# Side-chain choices for a minibinder against a carboxymuconolactone decarboxylase-like domain

The site on this carboxymuconolactone decarboxylase-like domain-containing protein, from Gammaproteobacteria, is chemically mixed. Methionines and aromatic rings lie among arginines, histidines and acidic groups, on helices and neighboring loops. A binder has to cover the nonpolar surface without stranding the polar groups beside it.

Target sequence: MMLDARIDQENLLKNILLNTPGLDKESIIFSAWAAVYTVQSTYVENLVESWIGKPAQEQKRAILFSVARMGVTNPYFVSRQYLDVNAGGTLEALNFRSFDEIKVANEAAYHYACIAVSVINGGHMCLRSHAMSLLNSGATDENIDAVMRLGAVCHSLAKLEFSFDK

Starting binder, 63 residues: RRLTRGERYLRQFLDYFFGKADQFGMPKARARRLAARSLPALARRQGVRDPRFLERLIDEQFR

In silico complex, binder last:
């Protein structure tokens, strides 16, 4: 029963990782591993690793910046929609170092990672902004949607793993 | 006048968007053009009927 419920989602994940022709290998690695680190699932981690391998250490560093920063911006800007206070409300208020200062070489892959994380965390404002940056740089709607589906399916599979082992 | 919920969403989004553009070193003129091109659809989704309101919000980010 548990295996039946996950078959479509495992196939969806595999297909996105292996058969998305407009996404380069590094953007796939960034998106997938950002999703893995966000859902914190050994099951999802093992699936992703088996199909596309692990990120190199420098790639992992960049991916963790996307996870860490979206982990703040996603809930902060969602919360600002529910509570309007006369202070803050800007990215500057979060006091992040500039993107140049964190030495991430692949900006496009970083934006894809941010999209994957934002889907999982429900950060719709951040999702839109990172998608706009990619579209402005020549990304397609099809590739943006593929990364959105990647985040969603990793979220789903992580929940199934918990229930499967209980 | 007080802003509607959709108008507040647009202002909040623009604050975030231009902050992000600055974080990534995007030239201000490029960020402005991207916002002007991309955000009319968002404005309509948020129920913002006045096209000049979006233009004013974008202009405020540069003044």
């Amino acid at each position: 029963m548990m295996l039946d419920a996950r078959i479509d989602q495992e196939n969806l994940l595999k297909n996105i990782l292996l058969n998305t022709p407009g996404l380069d290998k590094e953007s796939i690695i960034f998106s997938a591993w950002a999703a893995v680190y966000t859902v914190q699932s050994t099951y999802v981690e093992n699936l992703v690793e088996s199909w596309i391998g692990k990120p190199a250490q420098e790639q992992k560093r960049a991916i963790l910046f996307s996870v860490a920063r979206m982990g703040v911006t996603n809930p902060y800007f969602v919360s600002r929609q529910y509570l309007d206070v006369n202070a803050g409300g800007t990215l500057e208020a979060l006091n992040f170092r500039s993107f140049d200062e964190i030495k991430v070489a692949n900006e496009a892959a970083y934006h894809y990672a941010c999209i994957a994380v934002s889907v999982i965390n429900g950060g719709h404002m951040c999702l839109r902004s990172h998608a706009m940056s990619l579209l402005n740089s020549g990304a397609t709607d099809e590739n943006i949607d593929a990364v959105m589906r990647l985040g969603a399916v990793c979220h789903s599979l992580a929940k199934l793993e918990f229930s499967f082992d209980k | 006048r007080r802003l509607t919920r959709g108008e507040r969403y647009l202002r909040q989004f623009l604050d975030y968007f231009f902050g992000k553009a600055d974080q990534f070193g995007m030239p201000k003129a490029r960020a402005r053009r991207l916002a002007a091109r991309s955000l009319p659809a968002l404005a309509r989704r948020q129920g913002v009927r006045d096209p000049r309101f979006l233009e004013r919000l974008i202009d405020e980010q540069f003044r």

All structures and outcomes here are computed, and none has been checked by experiment.

The binder meets the site with helix 1, which includes positions 9 to 24, and helix 2, which includes positions 34 to 46. Each variant is made from the template, meaning the best design so far, and compared with it.

## 1. F17->M, K20->T, L34->V

Binder F17 rests on target M132, and L34 touches M132 and N136. Binder K20 lies along target S129 and H130 and hydrogen-bonds to S133.

Computed binding goes up sharply, and this variant becomes the template. M17 keeps the M132 contact, while T20 and V34 only graze the target. Elsewhere, binder D15 gains a hydrogen bond to the target L91 backbone, and Y9 switches its bond from H124 to R128. Smaller side chains may let the helices settle better, but no single substitution can be credited.

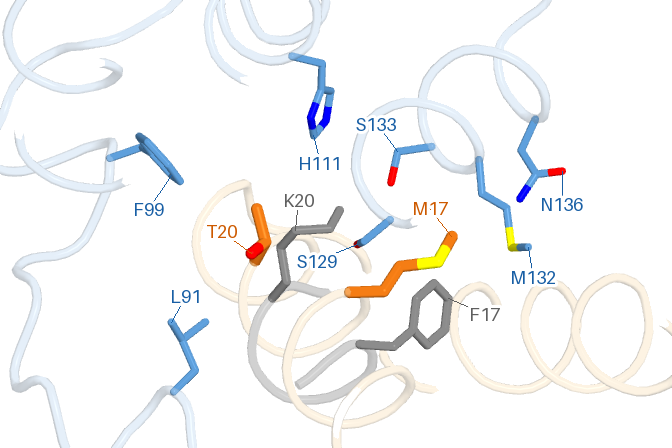
K20->T and F17->M near target L91, S129, M132 and S133, with old side chains gray, new ones orange and target residues blue. The close-ups each come from a single predicted structure, whose polar contacts are dashed; the text follows the consensus of the predictions, so the two can differ.

## 2. Y9->F, Y16->F, M17->L

Binder Y9 touches target Q81 and M125 and hydrogen-bonds to R128. Y16 nestles among target T73, F77, L91, M125, C126 and S129 and bonds to H130, while M17 meets M132.

The combination is predicted to be very harmful. Both phenylalanines keep broad contact but lack the hydroxyl bonds, and L17 trades M132 for S129 and S133. Either kind of loss could be responsible.

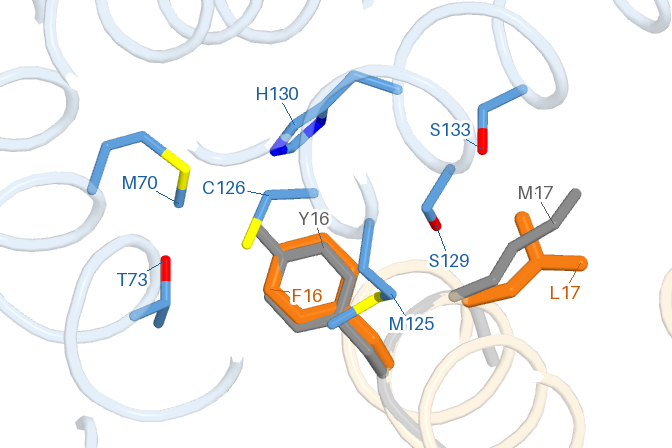
Y16->F and M17->L beside target T73, M125, S129, H130 and S133.

## 3. F24->T

Binder F24, on helix 1, lies against target F99, E107 and Y110.

Computed binding falls steeply. T24 still reaches F99 and E107 but misses Y110, suggesting that this aromatic patch needs a broad ring to cover it.

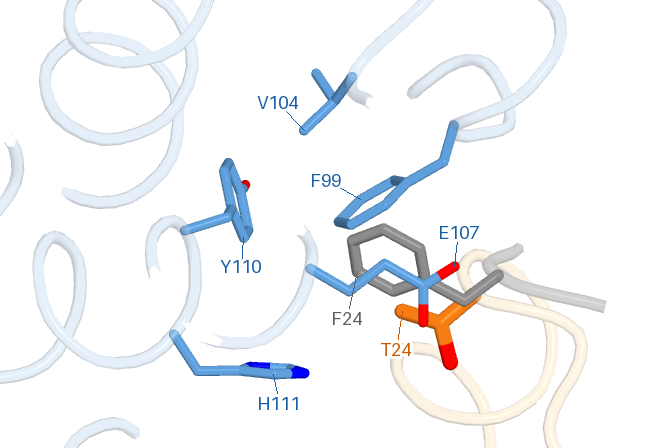
F24->T near target F99, E107 and Y110.

## 4. Q12->M

In the template, binder Q12 hydrogen-bonds to target Q81.

The substitution is predicted to be helpful, and M12 is carried into the template. It gives up the hydrogen bond and lies against both R80 and Q81. Methionine probably suits the nonpolar stems of these side chains, whereas an exposed neutral hydrogen bond gains little over bonding to water.

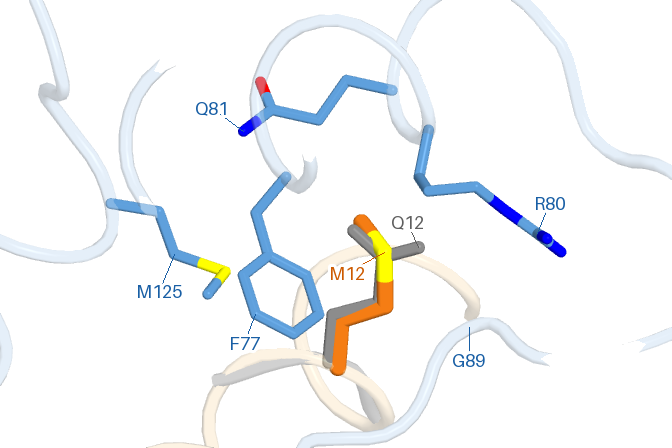
Q12->M beside target F77, R80 and Q81.

## 5. F24->E

An acid replaces the binder ring that covers target F99, E107 and Y110.

Computed binding drops a long way. E24 gains a hydrogen bond to target H111, but it loses Y110 and brings its negative charge close to E107. Repulsion likely compounds the loss of the ring.

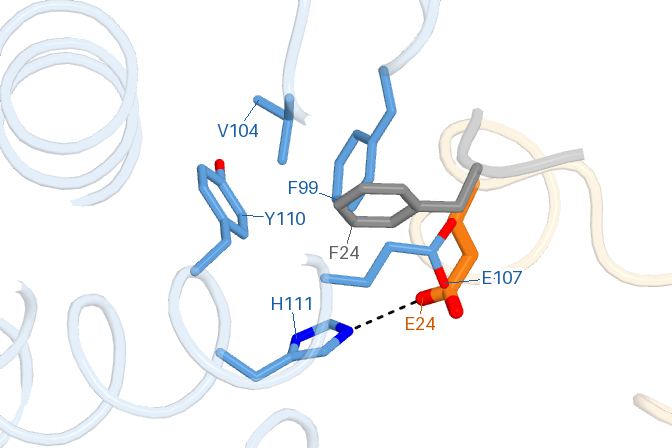
E24->E107 surroundings for the F24->E substitution, including target F99, Y110 and H111.

## 6. M12->N, Y16->W, F24->A

Binder M12 touches target R80 and Q81, Y16 occupies the pocket between F77 and H130, and F24 covers F99 and Y110.

Together these substitutions are predicted to be severely harmful. The variant has no reliably modelled placement, so its contacts cannot be read. Tryptophan may crowd the pocket while alanine leaves the aromatic patch bare, but both ideas are conjecture.

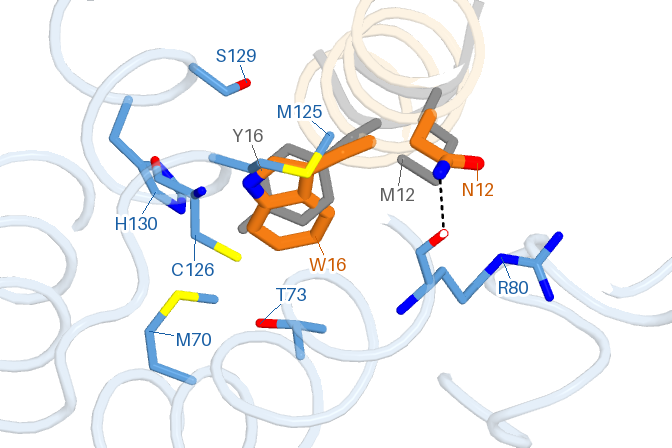
Y16->W and M12->N with target T73, R80, M125 and H130.

## 7. Y9->H

Binder Y9 spans target Q81 and M125, with a hydrogen bond to R128.

Computed binding goes down heavily. H9 retains only Q81, and binder L42 also loses its contact with R128. The shorter, more polar ring seems unable to cover M125 and reach the arginine as tyrosine does.

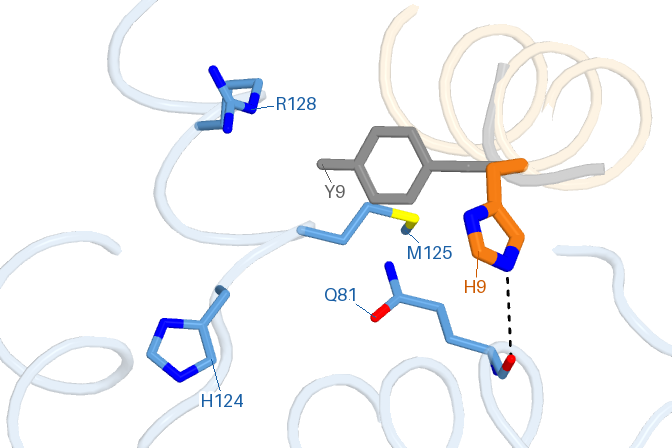
Y9->H near target Q81, M125 and R128.

## 8. Y9->N, F13->Y, T20->H

Binder Y9 bridges target Q81, M125 and R128, and F13 sits against M125, R128, S129 and M132. T20 merely brushes target L91, F99, H111 and H130.

The result is a large decline in computed binding. H20 makes firmer contact with L91 and H130, but N9 hardly reaches Q81 and Y13 loses both methionines. Uncovering that nonpolar surface is a plausible cause, though the effects cannot be separated.

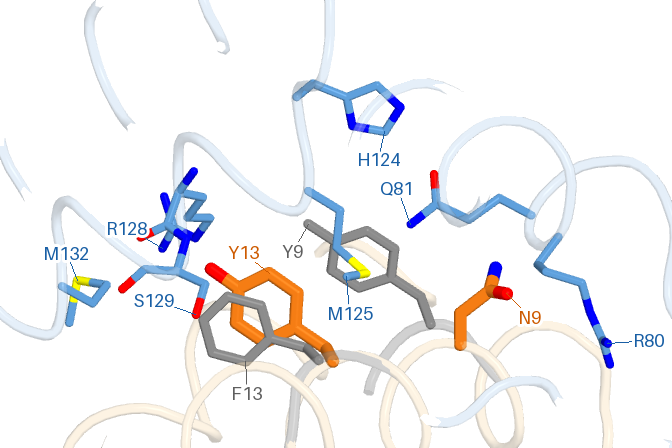
F13->Y and Y9->N near target Q81, M125, R128 and M132.

## 9. V34->A

Binder V34, on helix 2, has only a glancing contact with target N136.

Trimming it is predicted to be very harmful. A34 makes no consistent target contact, but so small a loss does not explain the outcome. Valine might help hold the binder's own helices in position.

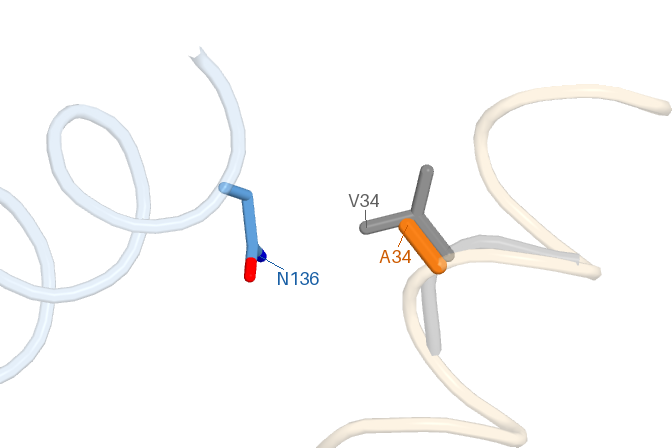
V34->A beside target N136.

## 10. F13->M

The ring of binder F13 lies across target M125, R128, S129 and M132.

Computed binding decreases greatly. M13 touches the same residues, so the list of neighbors offers no explanation. A flat, rigid ring may fill the space between the target methionines better than a flexible chain.

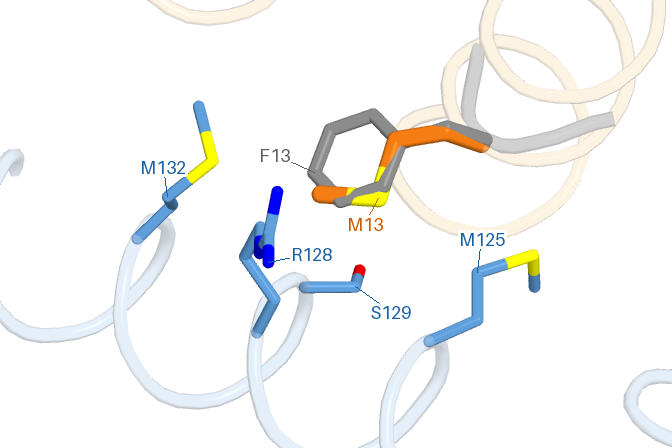
F13->M against target M125, R128, S129 and M132.

## 11. Y9->M, F13->Y, Y16->L

These binder rings all touch target M125. Y9 also hydrogen-bonds to R128, F13 reaches M132, and Y16 bonds to H130.

The set is predicted to do major harm, and the binder's position on the target becomes uncertain. Disturbing the whole aromatic cluster around M125 is a likely reason, with no one substitution identifiable as the cause.

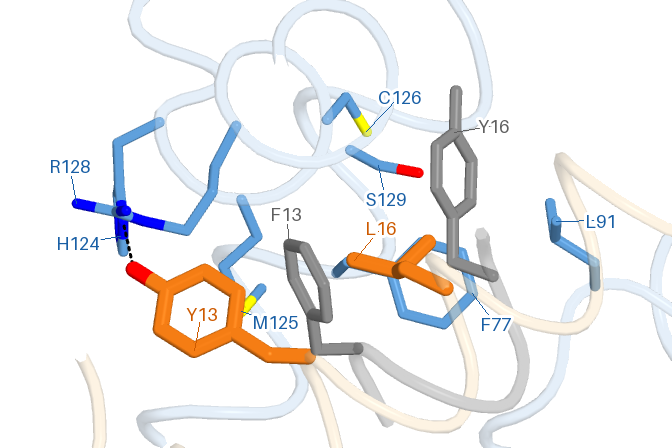
Y16->L and F13->Y near target F77, L91, M125 and S129.

## 12. D15->H, M17->H, Q46->Y

Binder D15 touches target T90 and hydrogen-bonds to the L91 backbone. M17 rests on target M132, and Q46 skims R128.

Computed binding goes down. H17 adds hydrogen bonds to S129 and Y46 adds one to R128, but H15 loses the L91 bond and binder S38 loses its bond to N136. The new polar contacts apparently do not repay those given up.

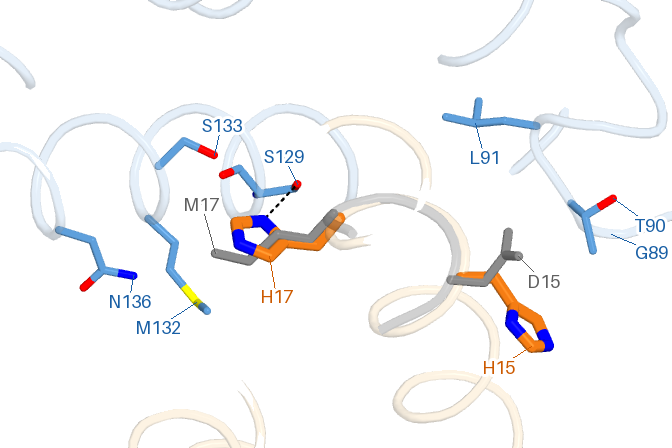
M17->H and D15->H near target T90, L91, S129 and M132.

## 13. Q23->V

Binder Q23 touches target F99, and their backbones share a hydrogen bond.

This substitution is predicted to be strongly harmful. V23 still touches F99, and the contacts show little that accounts for such a fall. Valine branches close to the backbone and is a poorer helix former, so it may strain the local geometry.

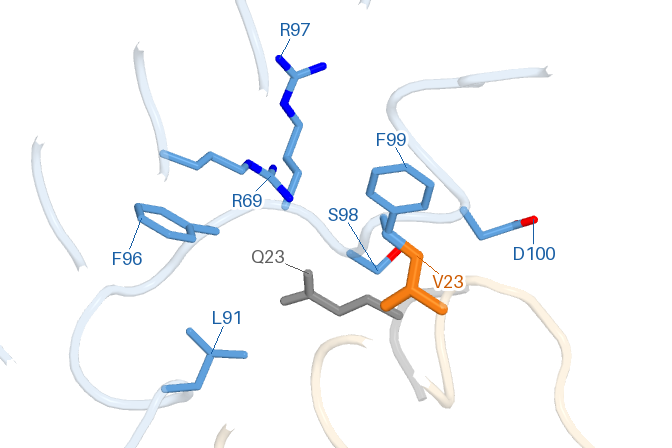
Q23->V near target L91, F96, R97 and F99.

## 14. M12->E

Binder M12 lies along target R80 and Q81.

The change is predicted to be harmless, with computed binding about level, and the template keeps M12. E12 forms a salt bridge with R80 and touches F77 and G89, while binder R2 pairs with target D84. Charge pairing seems able to stand in for methionine's nonpolar contact.

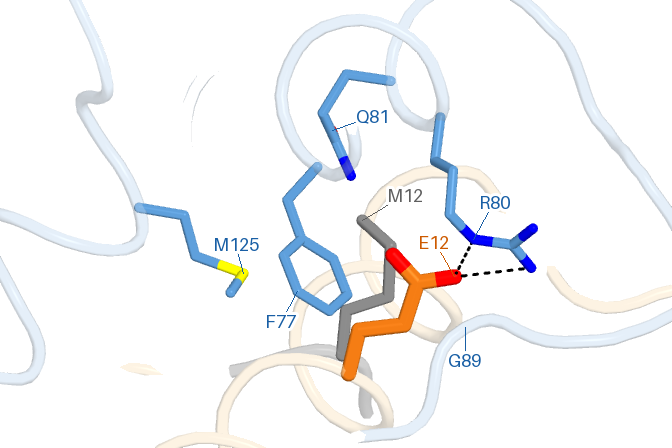
M12->E beside target F77, R80 and G89.

## 15. L42->I

Binder L42, on helix 2, leans against target R128.

Computed binding declines. I42 keeps R128 and adds M132, so lost contact is not the explanation. Moving the branch nearer the backbone may suit the helix or its local fit less well.

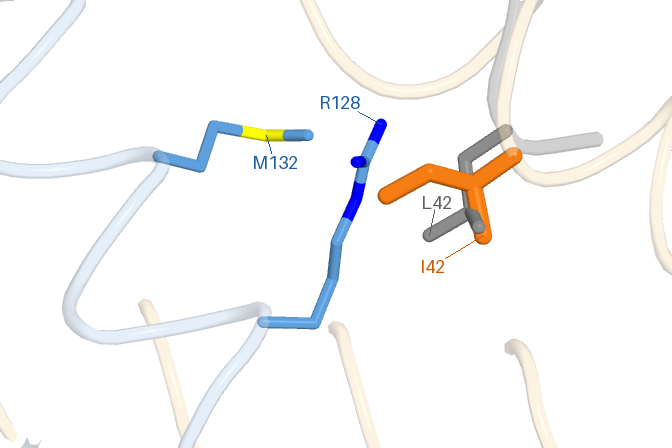
L42->I next to target R128 and M132.

## 16. Y9->R, Y16->R, R45->E

Binder Y9 hydrogen-bonds to target R128, Y16 fills the pocket lined by F77, L91 and M125, and R45 sits near the like charge of R128.

Computed binding plunges, and no dependable arrangement of the complex emerges. Charge in a largely nonpolar pocket, or another arginine beside R128, could be costly. Whether E45 alone would help remains unknown.

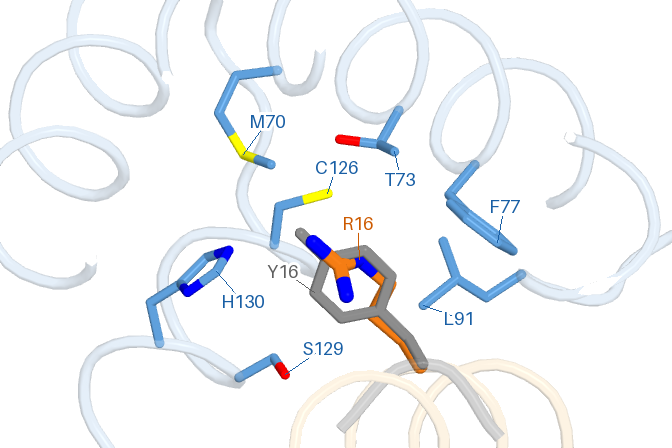
Y16->R among target T73, F77, L91 and H130.

## 17. M12->N

A short amide replaces the binder methionine that contacts target R80 and Q81.

The substitution is predicted to be harmful. N12 touches F77 and hydrogen-bonds to R80, but binder D15 loses its hold on T90 and L91, and binder R11 comes close to the like-charged R80. As with glutamine, a neutral amide seems to offer less here than nonpolar contact or a salt bridge.

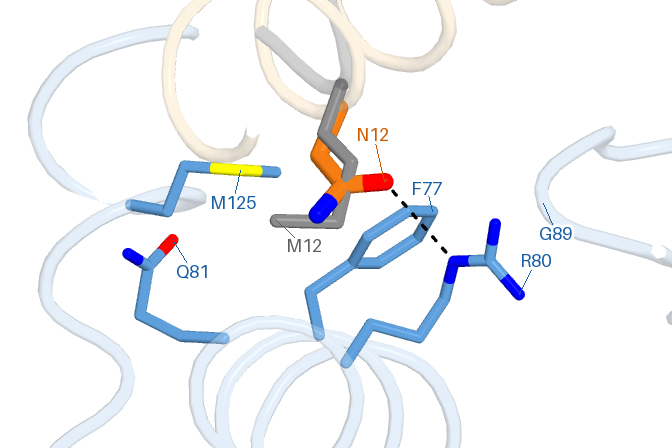
M12->N near target F77, R80 and Q81.

## 18. F24->T

This substitution returns, now on the template containing M12, where binder F24 still covers target F99, E107 and Y110.

Computed binding again goes down sharply. T24 touches only E107, and binder Q23 no longer lies against F99. The ring appears necessary with either residue at position 12.

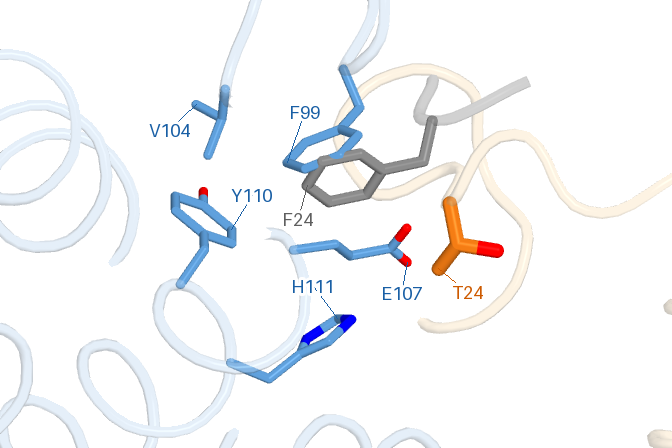
F24->T beside target F99, E107, Y110 and H111.

## The best design and what the target wants

The best design is variant 4, which carries Q12->M, F17->M, K20->T and L34->V. Its computed binding is far above that of the starting binder, and its interface is modelled with confidence.

Final sequence: RRLTRGERYLRMFLDYMFGTADQFGMPKARARRVAARSLPALARRQGVRDPRFLERLIDEQFR

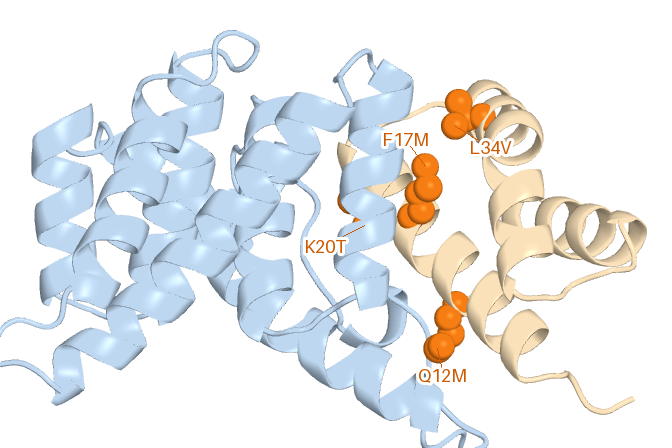
The whole final complex, with the target pale blue, the binder pale orange and side chains that differ from the start as orange spheres.

The predictions favor an aromatic face on binder helix 1: Y9 between target Q81, M125 and R128, F13 across M125 and M132, and F24 over F99 and Y110. Single substitutions support each of these. Binder Y16, in the pocket that leads to target H130, also looks important, although it is only ever changed in combination.

At binder position 12, beside target R80, they favor methionine or glutamate over a neutral amide. They also favor keeping Q23, V34 and L42, for reasons the contacts leave unclear. M17, T20 and the D15 bond to the target L91 backbone are reasonable to retain, but their individual value is untested.

The changes to avoid are shrinking the aromatic side chains, placing an acid next to target E107, and introducing beta-branched residues at binder positions 23 or 42. On this surface, an added hydrogen bond or neighbor does not by itself raise predicted binding.